User: A methionine in a loop, next to a tryptophan, stands out in this otherwise helical site on a recombinase from the FCB group. How does a nanobody fit around it?

The target sequence is: MNDKEYELWKKTVEKIVSENKTILEEFEFWLQTKKLSIKTINNHIFNIDFFINDYLVRYEPIKAKDGAYEIGSFLGDFYIRKAMWASKSSLMENIVSFKKFYTFMVEANKTNIADFHEMKEIIKNEREEWFNSLEQFDSLAFDYEIDKFNKL

The starting nanobody is: QVQLVESGGGLVQAGGSLRLSCAASESLDSLDSVGWFRQAPGPEREFVATIVFFGDSTYYRNSVKGRFTISRDNAKNTVYLQMNNMKPEDTAVYYCAADGEEDHDPRGDLYYWGQGTQVTVSS

Predicted complex (target, then binder):
């Protein structure tokens, strides 16, 4: 990537992140109408913030409205490798967060309902594989580190 | 290869504070994230906090939110964990971990670990 391409990419990311801030504020307000605890709301905002601001804009920038079908590459790969806090429980919570967020996005006319239905099909067909991948990664990450120290 | 050195551990009374340091052998700009894990007596390390350098996003284990703060100093290649209002259950060996830039090599997908620093919180 040359300097001009990098600067254009950077400006695109900055614009999307700014838009995402507004979307997250609207989503938080929407969650408040659902009789959820403040802790639960904060967890959903945290999960979606990481997805839209750390994943969707990391490479080829993707707007939040277009991210529904990225759930598989996110929860099945990126989240497992790059979220140091990842666990089976947080992966399950992310699935709930995605369903709530894209429900909000459809209701707000920001995401079409066909993308939401596709996302639900991805979850149905792939979620068990995501949990298996997380377990495999955790096993390798800690076992490799132990073996490295023991080989001294 | 990144080497990490933790420091700042010790003995503290409940309600007290400590600051841990994680000094990296390379510029923090060459890393995706640095985080802290801890291991109490028992088999498993648990996540504590991380800073993701893309955007300076910070993430915390729920039991430490509001008490612990992760931060960085690029000039010193150092990540800090400020631990306030400490509790006996925070007693553990604390490990710094780093994740490099995106790499599809299986070995590049693993974290780099420090040797750990002991934190003991007396009741």
């Amino acid at each position: 990537m040359n300097d001009k391409e990098y600067e254009l990419w950077k400006k695109t990311v900055e614009k999307i992140v700014s838009e995402n801030k507004t979307i997250l504020e609207e989503f938080e307000f929407w969650l408040q109408t659902k009789k959820l605890s403040i802790k639960t709301i904060n967890n959903h905002i945290f999960n979606i913030d990481f997805f839209i601001n750390d994943y969707l804009v990391r490479y080829e920038p993707i707007k939040a409205k277009d991210g529904a079908y990225e759930i598989g590459s996110f929860l099945g790969d990126f989240y497992i490798r790059k979220a140091m806090w990842a666990s089976k429980s947080s992966l399950m919570e992310n699935i709930v967060s995605f369903k709530k967020f894209y429900t909000f996005m459809v209701e707000a006319n920001k995401t079409n309902i066909a993308d939401f239905h596709e996302m639900k099909e991805i979850i149905k067909n792939e979620r068990e594989e995501w949990f298996n991948s997380l377990e495999q990664f955790d096993s390798l990450a800690f076992d490799y580190e132990i073996d490295k120290f023991n080989k001294l | 290869q990144v080497q990490l050195v933790e420091s700042g551990g010790g003995l503290v009374q409940a309600g007290g504070s400590l600051r841990l340091s994680c000094a990296a052998s390379e510029s923090l700009d060459s890393l995706d994230s640095v985080g802290w894990f801890r291991q109490a007596p028992g088999p498993e390390r648990e996540f504590v906090a991380t800073i993701v350098f893309f955007g300076d996003s910070t993430y915390y284990r729920n039991s430490v939110k509001g008490r612990f703060t992760i931060s960085r100093d690029n000039a010193k290649n150092t990540v800090y964990l400020q631990m306030n209002n400490m509790k006996p259950e925070d007693t553990a060996v604390y490990y710094c971990a780093a994740d490099g830039e995106e790499d599809h090599d299986p070995r590049g997908d693993l974290y780099y670990w420090g040797q750990g620093t002991q934190v003991t919180v007396s009741s």

Reply: The target's M84 and W85 meet the nanobody's framework and CDR2, while its R58, R81 and K82 form salt bridges with CDR1 and CDR3. Numbering is sequential along each chain, with no antibody scheme. All structures and outcomes here are computed, and none has been checked by experiment. Each mutant is built on and compared with the baseline, the best design so far.

User: What does G35->R/A98->P/D109->S do to the nanobody?

Reply: Its G35 in CDR1 and A98 in CDR3 graze the target's M84, and D109 forms a salt bridge with the target's R81. The mutant comes out far behind in the prediction, with no reliable pose. Arginine may crowd the methionine, or proline may distort CDR3, but the effects cannot be separated.

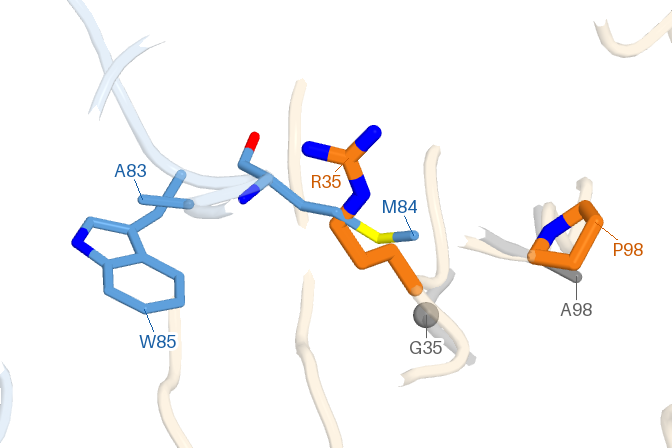
G35->R/A98->P is laid onto the earlier pose near the target's M84 and W85, with old side chains gray, new ones orange and target residues blue. These views use one predicted model apiece and draw its polar contacts as dashes; some don't hold up in repeat predictions, and the text doesn't count them.

User: What about F54->L in CDR2?

Reply: F54 rests against the target's W9, D54 and V57. Leucine comes out behind, and the complex has no dependable pose. This patch probably suits a broad aromatic ring better than a smaller, branched side chain.

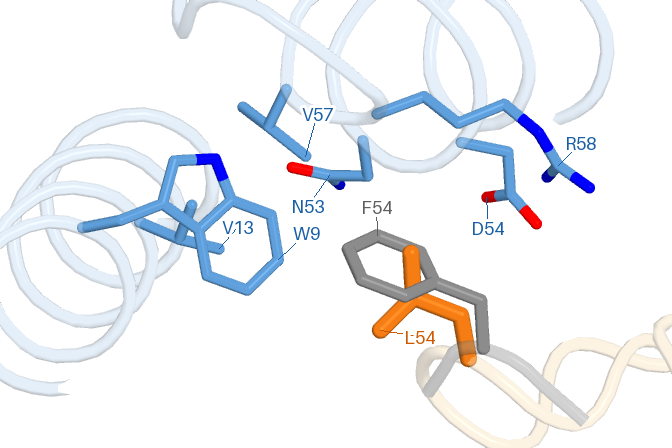
F54->L is shown with the target's W9, V13, D54 and V57.

User: And reversing a charge in CDR3 with R107->D?

Reply: R107 only brushes the target's Y144. The prediction puts the mutant about level. Aspartate finds no lasting partner, and the nanobody's E102 loses a hydrogen bond to the target's Y59. Neither charge seems to contribute much here.

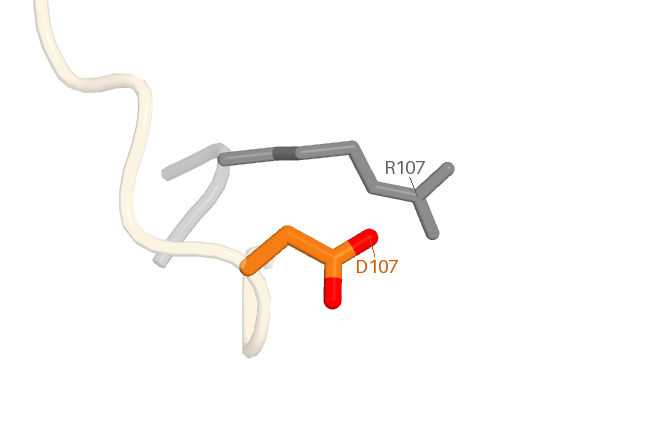
R107->D is shown with the old binder laid onto the new pose and no target residue close enough to draw.

User: How does V52->F/D99->N/E102->D fare?

Reply: V52 in CDR2 skims the target's D54. In CDR3, D99 forms a salt bridge with the target's K82, while E102 forms one with its R81 and also contacts its Y59. This mutant comes out far ahead in the prediction and becomes the baseline.

F52 packs against the target's F50, K82 and W85. N99 hydrogen bonds to K82 and the backbone of R81, which D102 hardly reaches. Filling an aromatic hollow plausibly outweighs two lost salt bridges, though no replacement is tested alone.

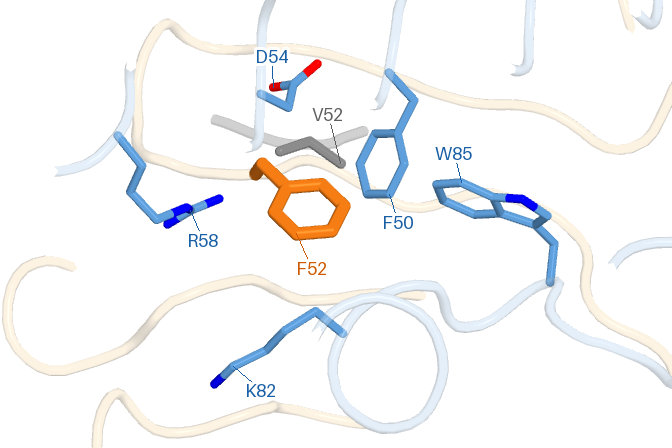
V52->F is shown with the target's F50, K82 and W85.

User: What happens with S57->A/E101->D/L110->D?

Reply: S57 in CDR2 hydrogen bonds to the target's D54, while E101 and L110 lightly touch its K82 and R81, respectively. The mutant falls behind. Alanine lacks the hydroxyl for that bond, neither aspartate holds a contact, and the nanobody's Y111 and W113 lose contacts with the target's A141. Any of these losses could contribute.

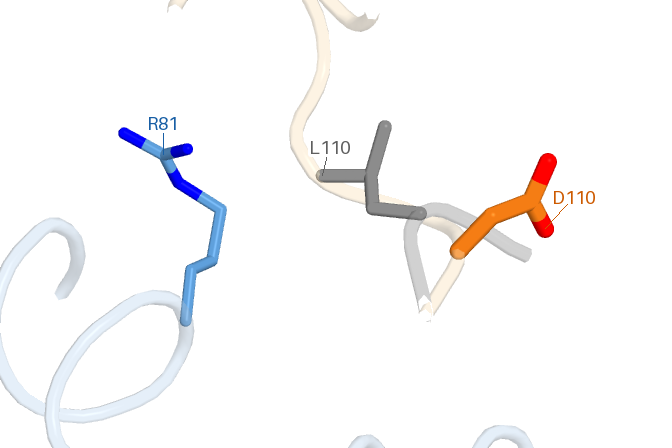
L110->D is shown beside the target's R81.

User: And G55->L/D105->F/D109->Y?

Reply: In the baseline, none of these residues, G55 in CDR2 and the two aspartates in CDR3, holds a steady target contact. The prediction places the mutant far ahead, so all three replacements carry forward. L55 packs against the target's V17 and N53, while F105 and Y109 have no stable partners in this model. The added nonpolar contact may help, as may shedding two negative charges near an acidic stretch of the target.

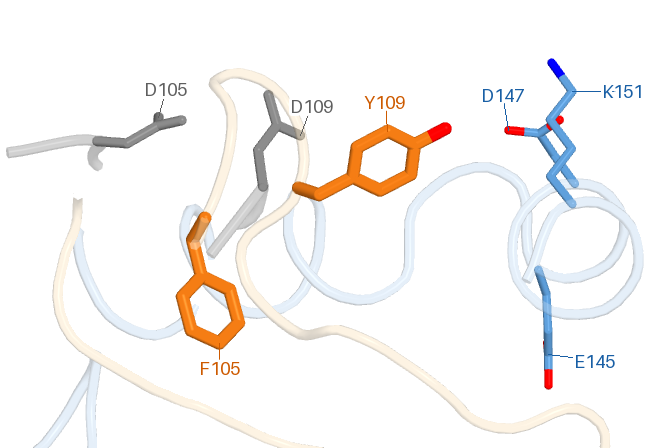
D109->Y and D105->F are shown with the target's E145, D147 and K151.

User: What comes of A97->L/N99->W?

Reply: At the base of CDR3, A97 grazes the target's M84, and N99 hydrogen bonds to its K82 and R81 backbone. This pair comes out behind. Both new side chains pack on M84, and W99 also on R81, but the hydrogen bonds vanish. The pose shifts, costing contacts with the target's L140 and F142. The added bulk may fit poorly where a small polar group serves well.

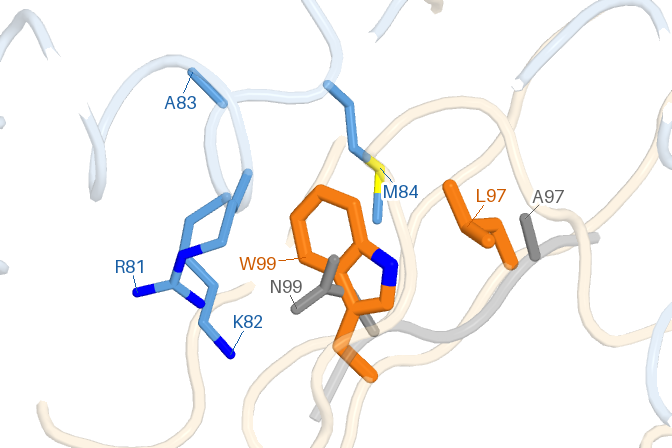
N99->W and A97->L are shown with the target's R81, K82 and M84.

User: How about G100->I?

Reply: G100 in CDR3 hydrogen bonds through its backbone to the target's K82. The mutant comes out roughly even, and the baseline stays. Isoleucine keeps that bond, which likely explains the tolerance, and the nanobody's Y109 picks up the target's Y144 without clear benefit.

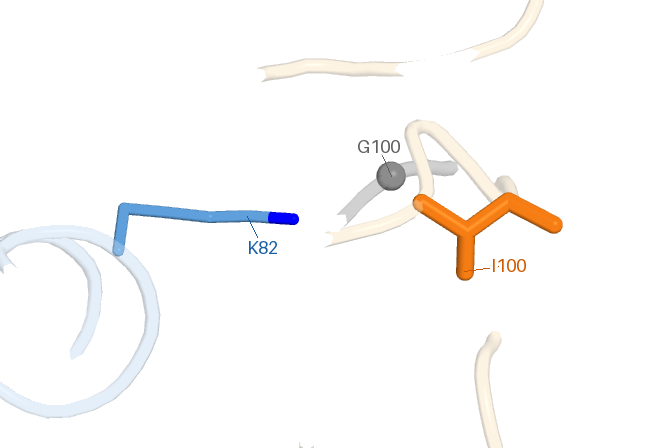
G100->I is shown beside the target's K82.

User: And A97->M/Y109->F?

Reply: A97 just reaches the target's M84, and Y109 has no regular partner. The prediction is essentially unchanged. M97 packs on M84, while F109 stays free. The pose shifts, trading contacts elsewhere with the target's L140 and M84 for new ones with its R81, so gains and losses may cancel.

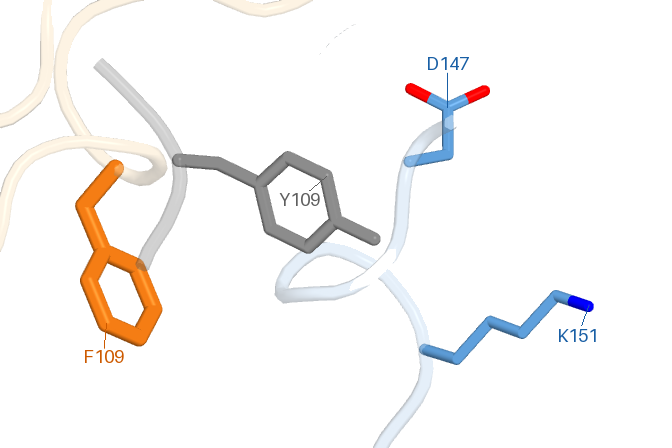
Y109->F is shown with the target's D147 and K151.

User: What does Y59->L/G100->D/L110->F do?

Reply: The nanobody's Y59, in CDR2, lies against the target's F46 and W85. G100 has its backbone bond to the target's K82, and L110 packs on its L140. The mutant ends up behind in the prediction. L59 keeps both partners and adds the target's F50, D100 keeps the bond, and F110 moves to the target's Y144. The pose shifts, with both gains and losses elsewhere, and the contacts offer no clear explanation.

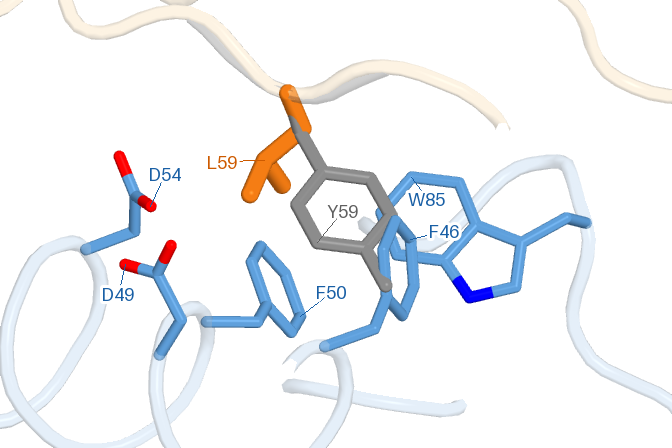
Y59->L is shown with the target's F46, F50 and W85, the old binder laid onto the new pose.

User: What about S33->D/F54->H/T58->A?

Reply: S33 in CDR1 brushes the target's K82 and M84, and T58 in CDR2 brushes its F46. F54 covers the target's W9, V13, D54, V57 and R58. This mutant comes out far behind. H54 loses V13 and D54, D33 gains nothing, and A58 drops out of contact. Together with the leucine result, this suggests that position 54 needs a large nonpolar ring, although the other replacements may share the cost.

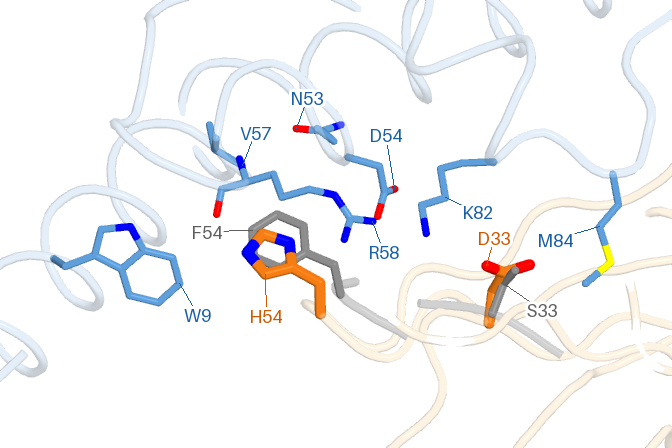
F54->H and S33->D are shown with the target's W9, V57, R58, K82 and M84.

User: And Y111->I?

Reply: Y111, late in CDR3, packs against the target's M84, F137 and F142. Isoleucine comes out ahead in the prediction and joins the baseline. It keeps only M84, but the pose shifts: the nanobody's F47 gains the target's F46, and its Y59 gains the target's D49 and D54, while some other contacts lapse. The smaller side chain may let the whole nanobody settle better.

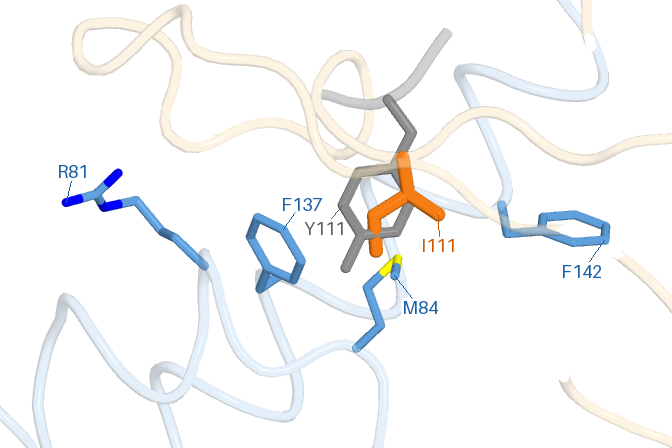
Y111->I is shown with the target's M84, F137 and F142.

User: How does F52->M/E101->W/G108->F turn out?

Reply: F52 contacts the target's F50, D54, K82 and W85, E101 skims its K82, and G108 in CDR3 has no steady partner. The prediction puts this mutant behind. M52 retains only F50, W101 merely grazes the target's R58, and F108 finds nothing. Flexible methionine probably fills the hollow less well than a ring, and the new aromatics add little.

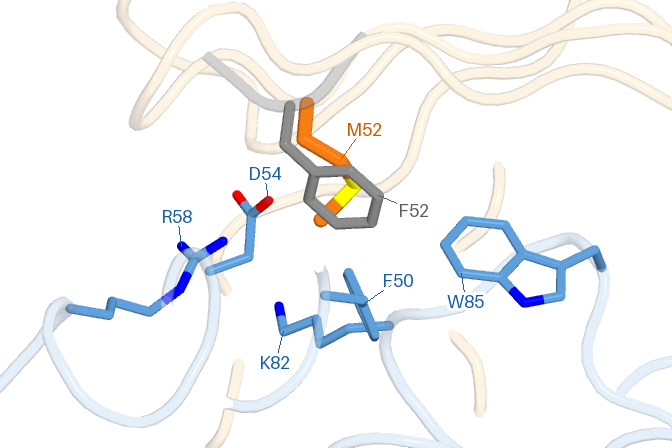
F52->M is shown with the target's F50, D54, K82 and W85.

User: What happens with D32->E/R107->F?

Reply: D32 in CDR1 forms salt bridges with the target's R58 and K82, while R107 has no lasting contact. The pair comes out ahead and makes the new baseline. E32 keeps both bridges, and F107 packs against the target's R81, Q136, F137 and L140. Elsewhere, the nanobody's D102 gains a hydrogen bond to the target's Y144, while N99 loses its bond to K82. The new ring seems the likelier source of the gain, since it reaches a partly nonpolar surface that neither arginine nor aspartate engages.

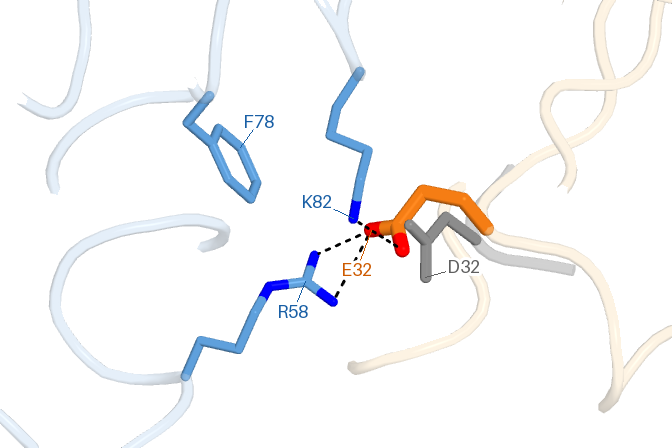
D32->E is shown with the target's R58, F78 and K82.

User: And V34->M?

Reply: V34 in CDR1 has only a glancing contact with the target's M84. The mutant comes out level, so valine stays. Methionine gets no better hold on M84, suggesting that extra length here adds little to the interface.

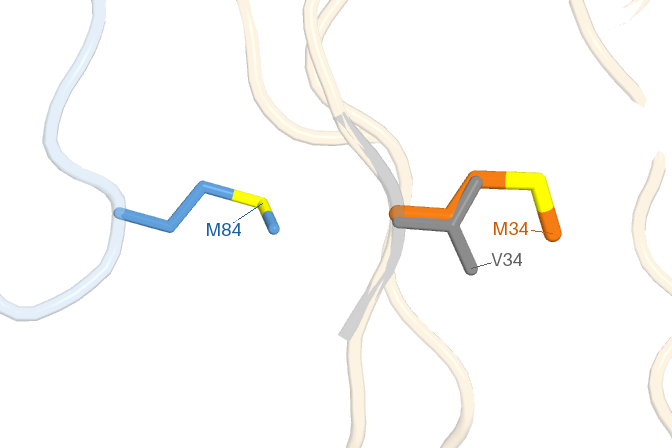
V34->M is shown near the target's M84.

User: What about G35->D/A97->S?

Reply: G35 grazes the target's M84, and A97 now packs against it. The mutant lands far behind in the prediction, without a trustworthy pose. Both replacements put polar groups beside a nonpolar side chain, and burying the aspartate's charge could be especially costly.

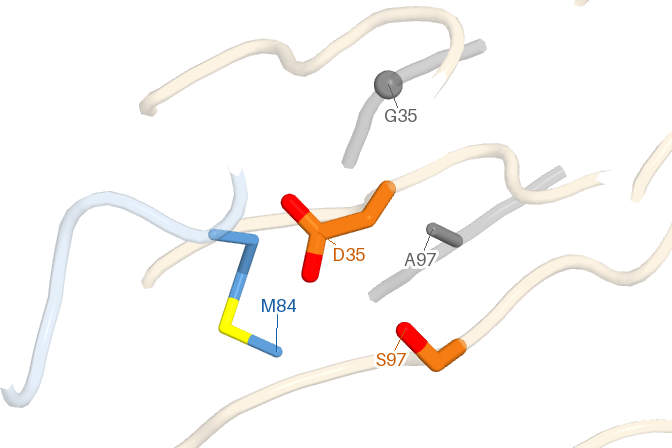
G35->D/A97->S is shown around the target's M84.

User: And S33->F/G35->A/F107->L?

Reply: S33 lightly touches the target's K82 and M84, G35 skims M84, and F107 spans the target's R81, Q136, F137 and L140. This mutant comes out far behind. F33 packs on K82 and M84, and A35 on M84, but L107 keeps only F137. Crowding at the methionine and loss of the ring are both plausible causes.

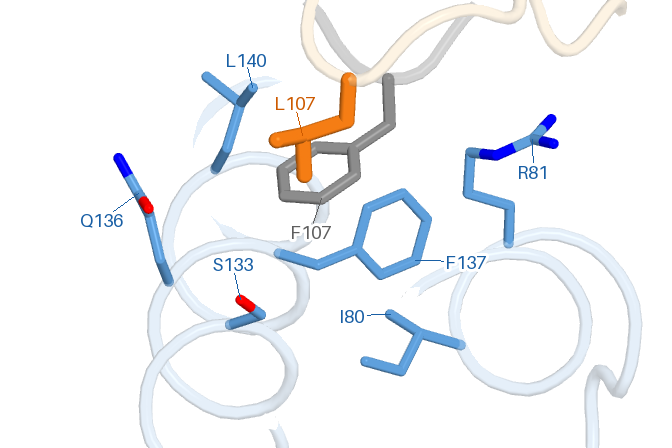
F107->L is shown with the target's R81, Q136, F137 and L140.

User: Which design is best overall, and what does this target want?

Reply: The best carries D32->E/V52->F/G55->L/D99->N/E102->D/D105->F/R107->F/D109->Y/Y111->I. It comes out far ahead of the start, with a confidently predicted interface.

Its sequence is: QVQLVESGGGLVQAGGSLRLSCAASESLDSLESVGWFRQAPGPEREFVATIFFFLDSTYYRNSVKGRFTISRDNAKNTVYLQMNNMKPEDTAVYYCAANGEDDHFPFGYLIYWGQGTQVTVSS

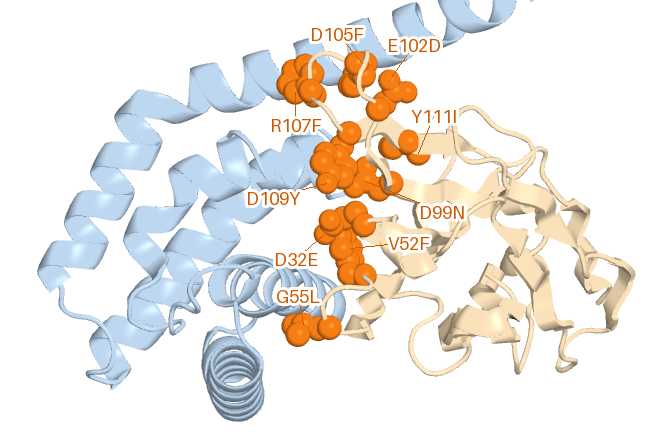
The final complex is shown with the target pale blue, the binder pale orange and side chains that differ from the start as orange spheres.

The predictions favor aromatic rings at three nanobody positions: F52 against the target's F50 and W85, F54 against its W9 and V57, and F107 against its F137 and L140. In the final model, the nanobody's F105 also packs on the target's F137 to Y144 stretch, Y109 on its R81 and K82, and L55 on its N53.

Around this packing, the favored design has an acid at position 32 for the target's R58 and K82, hydroxyls at 57 and 59 for its D54, and asparagine at 99 for its R81 backbone.

Beside the target's M84, the predictions favor glycine at nanobody position 35, a nonpolar residue at 97 and isoleucine over tyrosine at 111. Every mutant that replaces G35 falls far behind, though each carries other replacements too. The predictions argue against putting charge or bulk at that position, and against giving up the rings at 52, 54 and 107.